A cysteine closes the chain of the target, a DUF732 domain-containing protein from an unclassified Rhodococcus, and lies at the edge of a largely helical site. The binder was an antibody Fv. Every structure described here, and every gain or loss in binding, came from computation and not from experiment.

Target: MSVTTAPPLLDERGERLKEALGEAGLASGLTDGTVLAVARGLCDQVAAGVPEERILDTVRPIATYAASVSGTALSGDDAARRFVETTVGSYC

Starting design: VH: QVQLKESGPGLVAPSQSLSITCTVSGLSLTEHIDNWVRQPPGKGLEWLGMIMQGGSESYNSTLKSRLSISKDNSKSQIFLKMNSLQTIDDARYYCVRRLFTASVLDYWGQGTLVTVSA VL: QAVVTQESALTTSPGETVTLTCRSSTGAGEDLITANWVQEKPDHLFTGLIGATSNRAPGVPARFSGSLIGDKAALTITGAQTEDEAIYFCALQYSRVTVFGGGTKLTVL

The predicted pose of the binder on its target:
Amino acid sequence: MSVTTAPPLLDERGERLKEALGEAGLASGLTDGTVLAVARGLCDQVAAGVPEERILDTVRPIATYAASVSGTALSGDDAARRFVETTVGSYC
Amino acid sequence: QVQLKESGPGLVAPSQSLSITCTVSGLSLTEHIDNWVRQPPGKGLEWLGMIMQGGSESYNSTLKSRLSISKDNSKSQIFLKMNSLQTIDDARYYCVRRLFTASVLDYWGQGTLVTVSA
Amino acid sequence: QAVVTQESALTTSPGETVTLTCRSSTGAGEDLITANWVQEKPDHLFTGLIGATSNRAPGVPARFSGSLIGDKAALTITGAQTEDEAIYFCALQYSRVTVFGGGTKLTVL
């Protein structure tokens, strides 16, 4: 039996990220918890010097989904790039 | 063409605090991570910490209790504060920008020399 | 805390191939490690050569290459030139920390 839990409260950095992703057309369909988990993992990879190409590959599925649900006309590659750039610039 | 320039006090009395400002000029074409690195005279490089573009910080664990890194994006400045300086902190202090897309420690300031006078 | 070890000095001749190495004392168990290579020339002139273990910076000559050999990061100079005489630092990045090695003084006779 699965239990739906309330989304976690966002701190100020999380709120900036949510707003920036919303403005980028990439926030719809994602819970706050999912956004934060993806963002934190992305920031860790950036800090460790992981090549951009690998980071984009990791993010592409979720960014593609978010763009699709939002009705945003972006390719999967462009959605991933926008998601990464927005997250690095506003949250990391 | 991006340029970084450190500005610091030169001399610091023992047990006092150090503040260094890194001013960045030129066009930035991509997201970045800014690092502070020091080199004691005649010795190798020591990483002090970093600040990511979104404000996240990380520090050298052995120095963390004495370090604070911050930035002001509107002025294109990165700040290093270090407390409780001793003569072992004599070094040339550098700000170093790493571009996200290149993953290379590409942009180095000229460094500013800090001497702790006993 | 991890210690990053490099050869203290190496000597080579113009046209020869030389390999500098960089190893972390905690190599086992690290999930996410990349290497950077930085060149220092007089007076305090630092140039980033390699990031993400093998990515050459724009403008860096093709004779410089980075790789991972076993538990070590390696910088190979294929066809060394006299202008390559310098101190070479590696920096290992993992988790949210960076650790520099002690530097290798490369002499080109």

Binder residues are marked HC (heavy chain) or LC (light chain), and unmarked residues belong to the target. Numbering runs sequentially along each chain. At the start, HC loops covered Cys92, Val46 and Val88, while LC loops lay along Asp44 to Pro51. Each variant was made from the running best and compared with it.

LC p.Thr34Leu was expected to give a much weaker binder. The threonine, in CDR-L1, had hydrogen-bonded to the backbone of Ala48 and rested against Gly49. The variant could not be placed reliably, so the cause was uncertain, although leucine has no polar group to offer this stretch of the target.

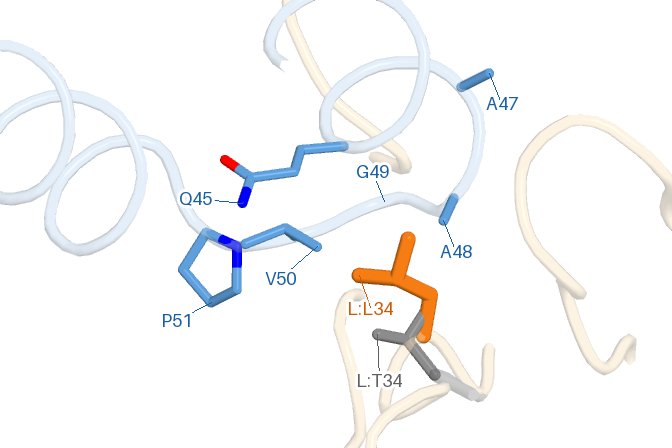
LC p.Thr34Leu laid onto the earlier pose near Ala48 and Gly49, with the old side chain gray, the new one orange and target residues blue. These views use one predicted model apiece and draw its polar contacts as dashes; only those that persist from model to model count as bonds in the text.

HC p.Met50Phe was predicted to be neutral. The ring lay against Ala47, as the methionine had, suggesting that either hydrophobic side chain could serve. Contacts with Gln45, Pro51 and Ile55 lapsed elsewhere, and methionine was kept.

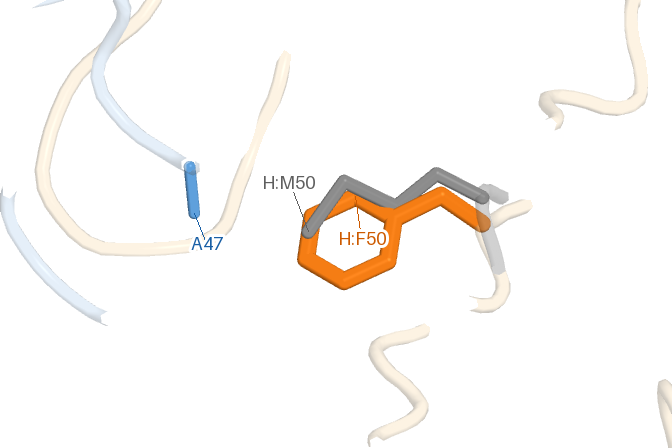
HC p.Met50Phe beside Ala47.

For HC p.Gly55Met, the prediction was strongly deleterious. This CDR-H2 glycine had only grazed Cys92, and no dependable model of the new complex emerged. The loop may have needed a backbone conformation that glycine adopts more easily than other residues.

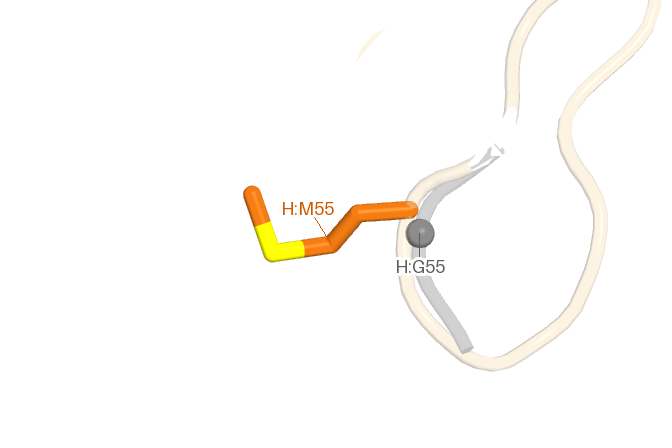
HC p.Gly55Met, with no target residue near enough to be drawn.

HC p.Glu31Leu was expected to make a far stronger binder. The CDR-H1 glutamate had leaned on Glu85 and Val88, bringing two negative charges together. Leucine kept both contacts, so the gain probably came from removing the repulsion and giving Val88 a nonpolar neighbour. HC Met50 lost touch with Ala47, but the variant became the running best.

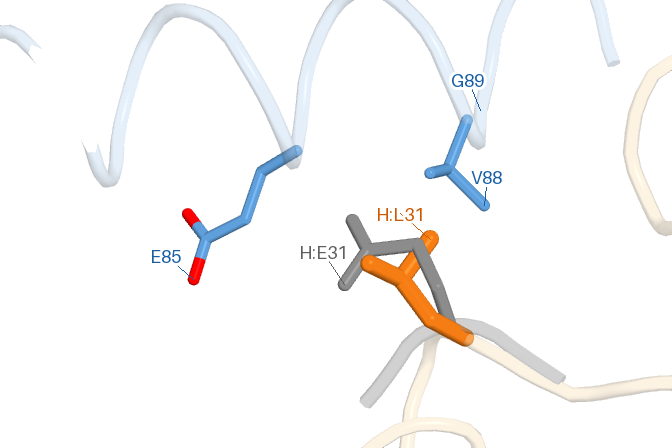
HC p.Glu31Leu with Glu85, Val88 and Gly89.

HC p.Gly54Ala was predicted to be beneficial. Glycine had skimmed the segment from Val88 to Cys92, whereas alanine settled against Ser90, Tyr91 and Cys92 and formed a backbone hydrogen bond with the cysteine. HC Gly55 also bonded to that backbone, HC Gln53 reached Val88, and HC Met50 regained Ala47. The methyl group plausibly filled a small gap and steadied CDR-H2. The mutation was carried forward.

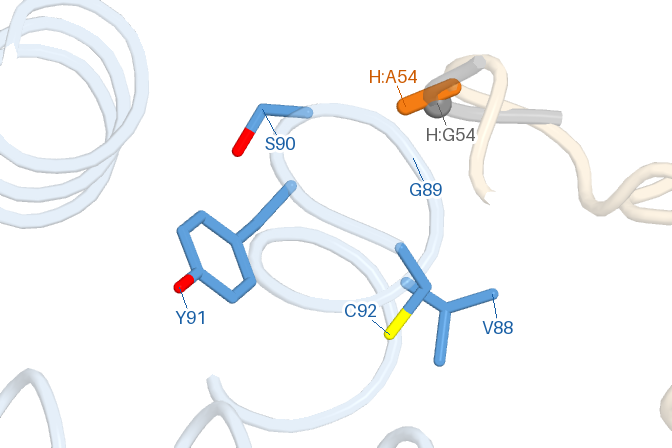
HC p.Gly54Ala with the segment from Val88 to Cys92.

A much weaker binder was expected from LC p.Arg96Phe. The CDR-L3 arginine had formed a salt bridge with Asp44 and touched Ala47. Phenylalanine lay against Cys43, Asp44 and Ala47 but left the carboxylate without its partner. That loss apparently outweighed gains elsewhere, including hydrogen bonds from HC Ser56 to Arg13 and Cys92.

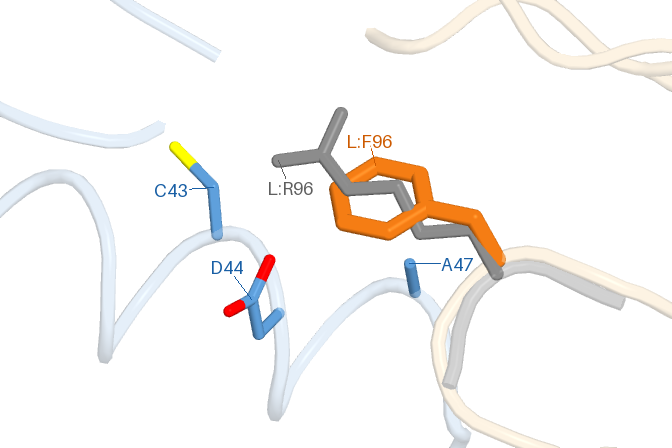
LC p.Arg96Phe with Cys43, Asp44 and Ala47.

HC p.Ser56Gly left predicted binding essentially unchanged and was not adopted. The serine's contact with Cys92 dwindled, and HC Gly55 lost its backbone bond there. Meanwhile HC Phe100 reached Ile55 and LC Gln93 bonded to the backbone of Ala47, perhaps balancing the losses.

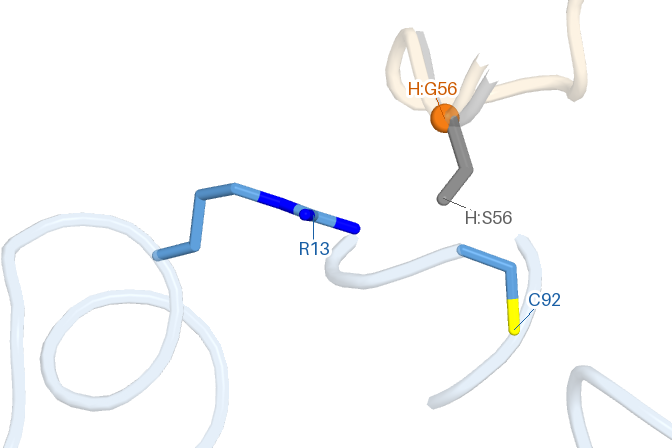
HC p.Ser56Gly with Arg13 and Cys92.

HC p.Ser103Gln was predicted to be highly deleterious. The serine, in CDR-H3, had just brushed Gly49 and Val50. The variant's position on the target was unresolved, but a longer side chain may have been hard to accommodate beside this loop.

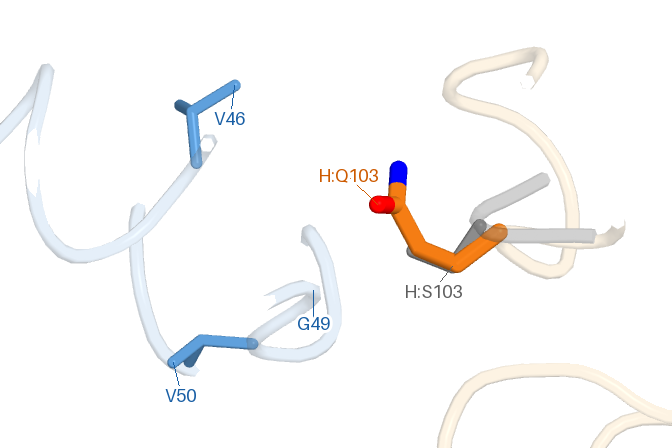
HC p.Ser103Gln laid onto the earlier pose near Val46, Gly49 and Val50.

With LC p.Thr34Tyr, the predicted effect was neutral. The bond to the Ala48 backbone disappeared, but the ring spread over Gly49, Val50 and Pro51, and the tyrosine hydrogen-bonded to Arg54. Neither small size nor the original bond therefore seemed essential. Tyrosine may have supplied compensation that leucine could not. Threonine was retained.

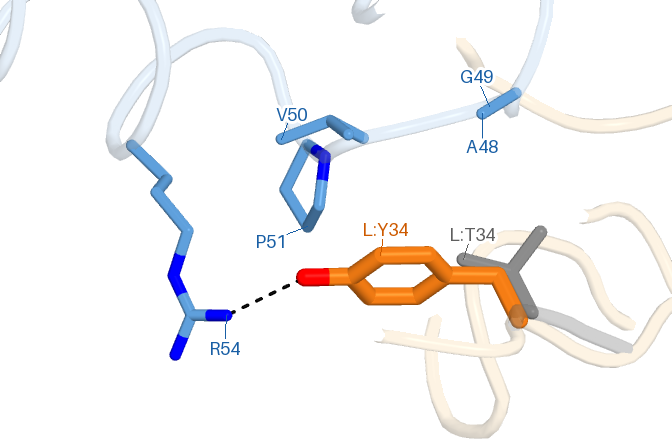
LC p.Thr34Tyr with Ala48 to Pro51 and Arg54.

HC p.Met52Leu was expected to yield a stronger binder. Methionine had touched Cys43, Val46, Ala47 and Cys92, and leucine kept all but Val46. The backbone bond from HC Gly55 to Cys92 gave way to one from HC Gln53, while HC Arg98 and LC Arg96 lost contacts with Ala47. These changes did not clearly explain the gain, though a less flexible side chain may have suited the hydrophobic patch. This variant became the running best.

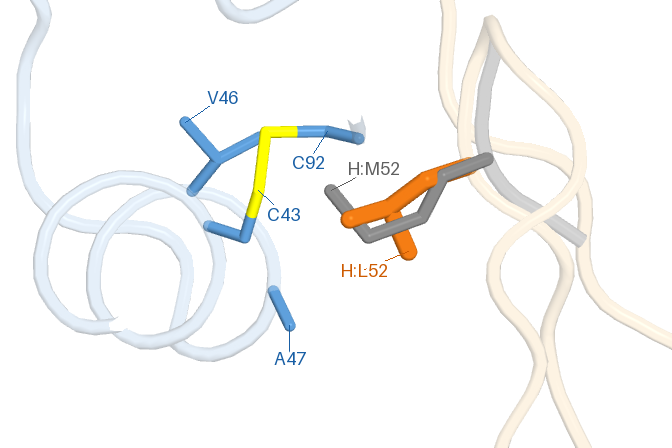
HC p.Met52Leu with Cys43, Val46, Ala47 and Cys92.

LC p.Ser95Gly was predicted to be neutral and was set aside. The serine's backbone had hydrogen-bonded to that of Ala48, whereas glycine made only glancing contact with Ala47 and Ala48. LC Arg96 regained Ala47, and the lost bond appeared dispensable.

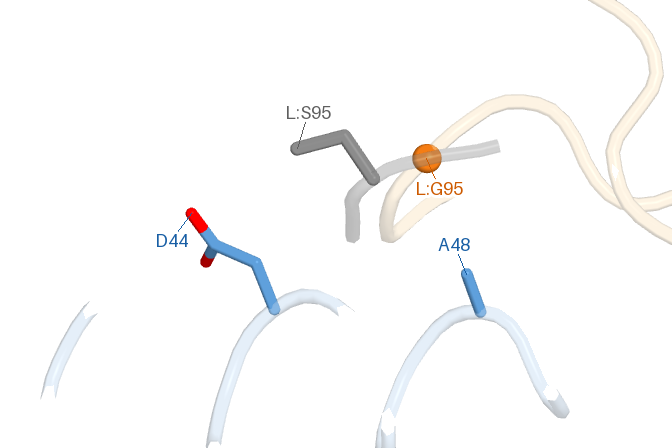
LC p.Ser95Gly with Asp44 and Ala48.

HC p.Phe100Val was expected to bind about as well as the running best. The ring had spanned Val46, Glu52, Val84 and Val88, of which valine reached only Val46. Its CDR-H3 neighbours may have made up the difference: HC Thr101 met Glu52, and HC Arg98 and HC Ser103 bonded to the backbones of Ala47 and Gly49, respectively. Phenylalanine stayed.

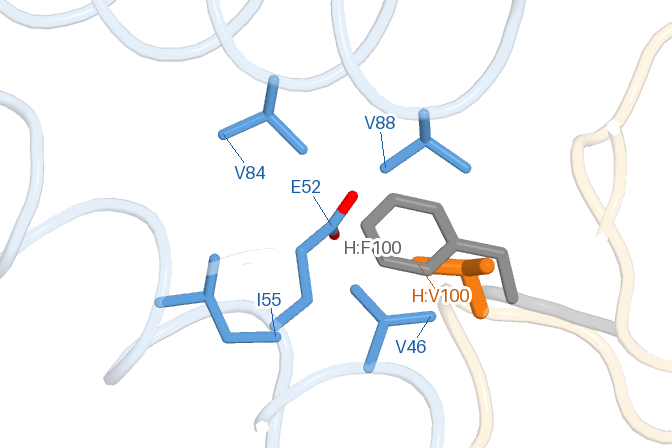
HC p.Phe100Val with Val46, Glu52, Ile55, Val84 and Val88.

The prediction for LC p.Gln93Leu was a far weaker binder. Glutamine had rested on Ala48, and the variant yielded no trustworthy complex. That contact alone did not explain the result, although the amide may have suited the nearby backbone or supported CDR-L3.

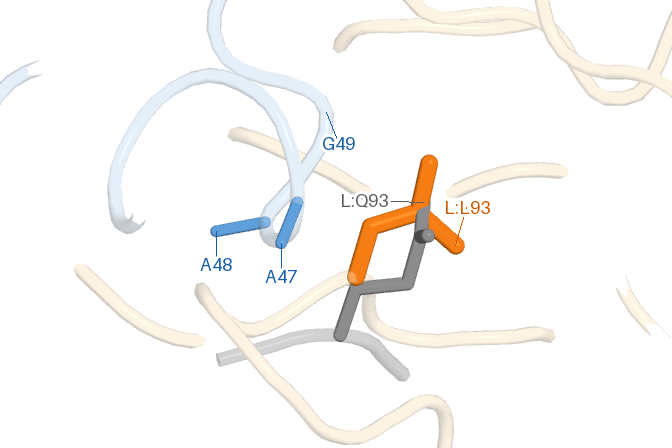
LC p.Gln93Leu laid onto the earlier pose near Ala47, Ala48 and Gly49.

LC p.Ser95Ala was predicted to be severely deleterious. The binder shifted on the target, leaving this position away from Ala48 and loosely near Arg13, Gly89 and Tyr91. HC Leu52 lost Ala47, and HC Gln53 lost its bond to Cys92. Since glycine had been tolerated, the missing hydroxyl was an insufficient explanation, and the cause of the shift remained unclear.

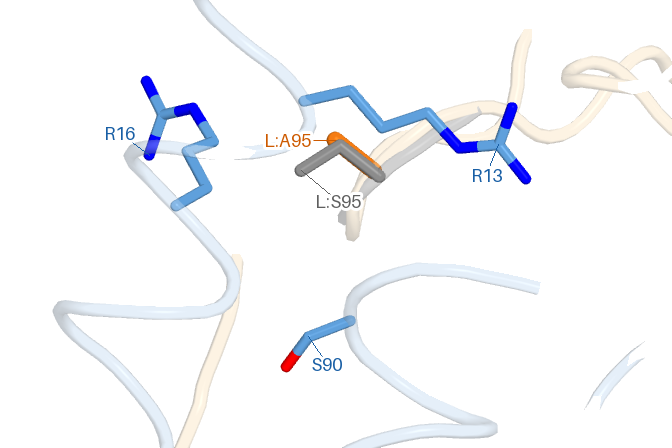
LC p.Ser95Ala near Arg13, Arg16 and Ser90, with the old binder laid onto the new pose.

HC p.Ala54Val was expected to produce a much weaker binder. Alanine had fitted against Ser90, Tyr91 and Cys92, with a backbone bond to the cysteine, but no convincing placement was found with valine. The space probably admitted a methyl group and not a branched side chain.

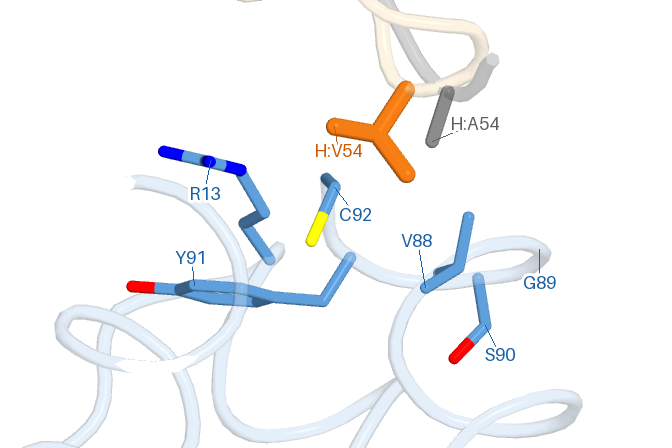
HC p.Ala54Val laid onto the earlier pose near Arg13 and Val88 to Cys92.

HC p.Ser103Tyr was predicted to be strongly deleterious. Where serine had hardly met the target, tyrosine pressed against Gly49 through Glu52 and hydrogen-bonded to the Glu52 backbone, while LC Ala52 lost Pro51. Together with the glutamine result, this suggested that bulk here disturbed the fit, even when it added contacts.

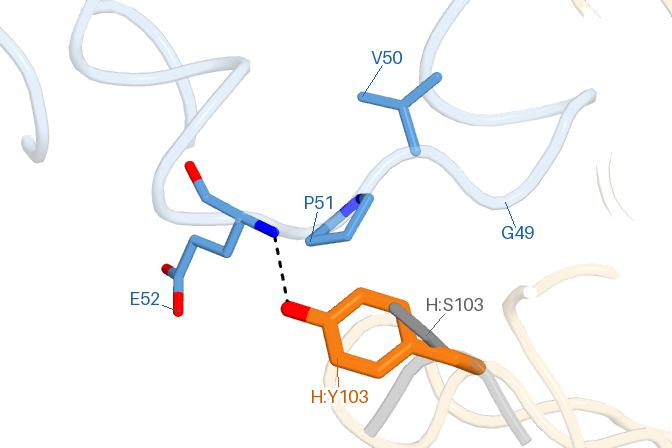
HC p.Ser103Tyr with Gly49, Val50, Pro51 and Glu52.

The best design overall carried HC p.Glu31Leu, HC p.Gly54Ala and HC p.Met52Leu. Its interface was modelled with confidence, and it was expected to be a far stronger binder than the starting design.

Final design: VH: QVQLKESGPGLVAPSQSLSITCTVSGLSLTLHIDNWVRQPPGKGLEWLGMILQAGSESYNSTLKSRLSISKDNSKSQIFLKMNSLQTIDDARYYCVRRLFTASVLDYWGQGTLVTVSA VL: QAVVTQESALTTSPGETVTLTCRSSTGAGEDLITANWVQEKPDHLFTGLIGATSNRAPGVPARFSGSLIGDKAALTITGAQTEDEAIYFCALQYSRVTVFGGGTKLTVL

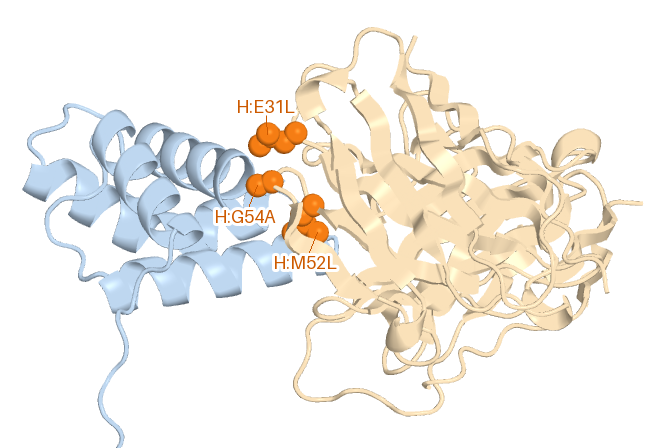
The final complex, with the target pale blue, the binder pale orange and side chains that differ from the start as orange spheres.

For this target, the predictions favored a close hydrophobic fit around the terminal cysteine, with charges matched to the acidic residues on either side. That meant leucine at HC 31 beside Glu85 and Val88, leucine at HC 52 against Cys43, Ala47 and Cys92, and alanine at HC 54, where the CDR-H2 backbone bonded to Cys92. They also favored keeping LC Arg96 opposite Asp44, LC Gln93 against Ala48, glycine at HC 55 and a small serine at HC 103.

There was more latitude elsewhere: methionine or phenylalanine at HC 50, phenylalanine or valine at HC 100, threonine or tyrosine at LC 34, and serine or glycine at HC 56 and LC 95. The predictions argued against a negative charge beside Glu85, giving up the Asp44 salt bridge, added bulk at HC 54, 55 or 103, leucine at LC 34 or 93, and alanine at LC 95.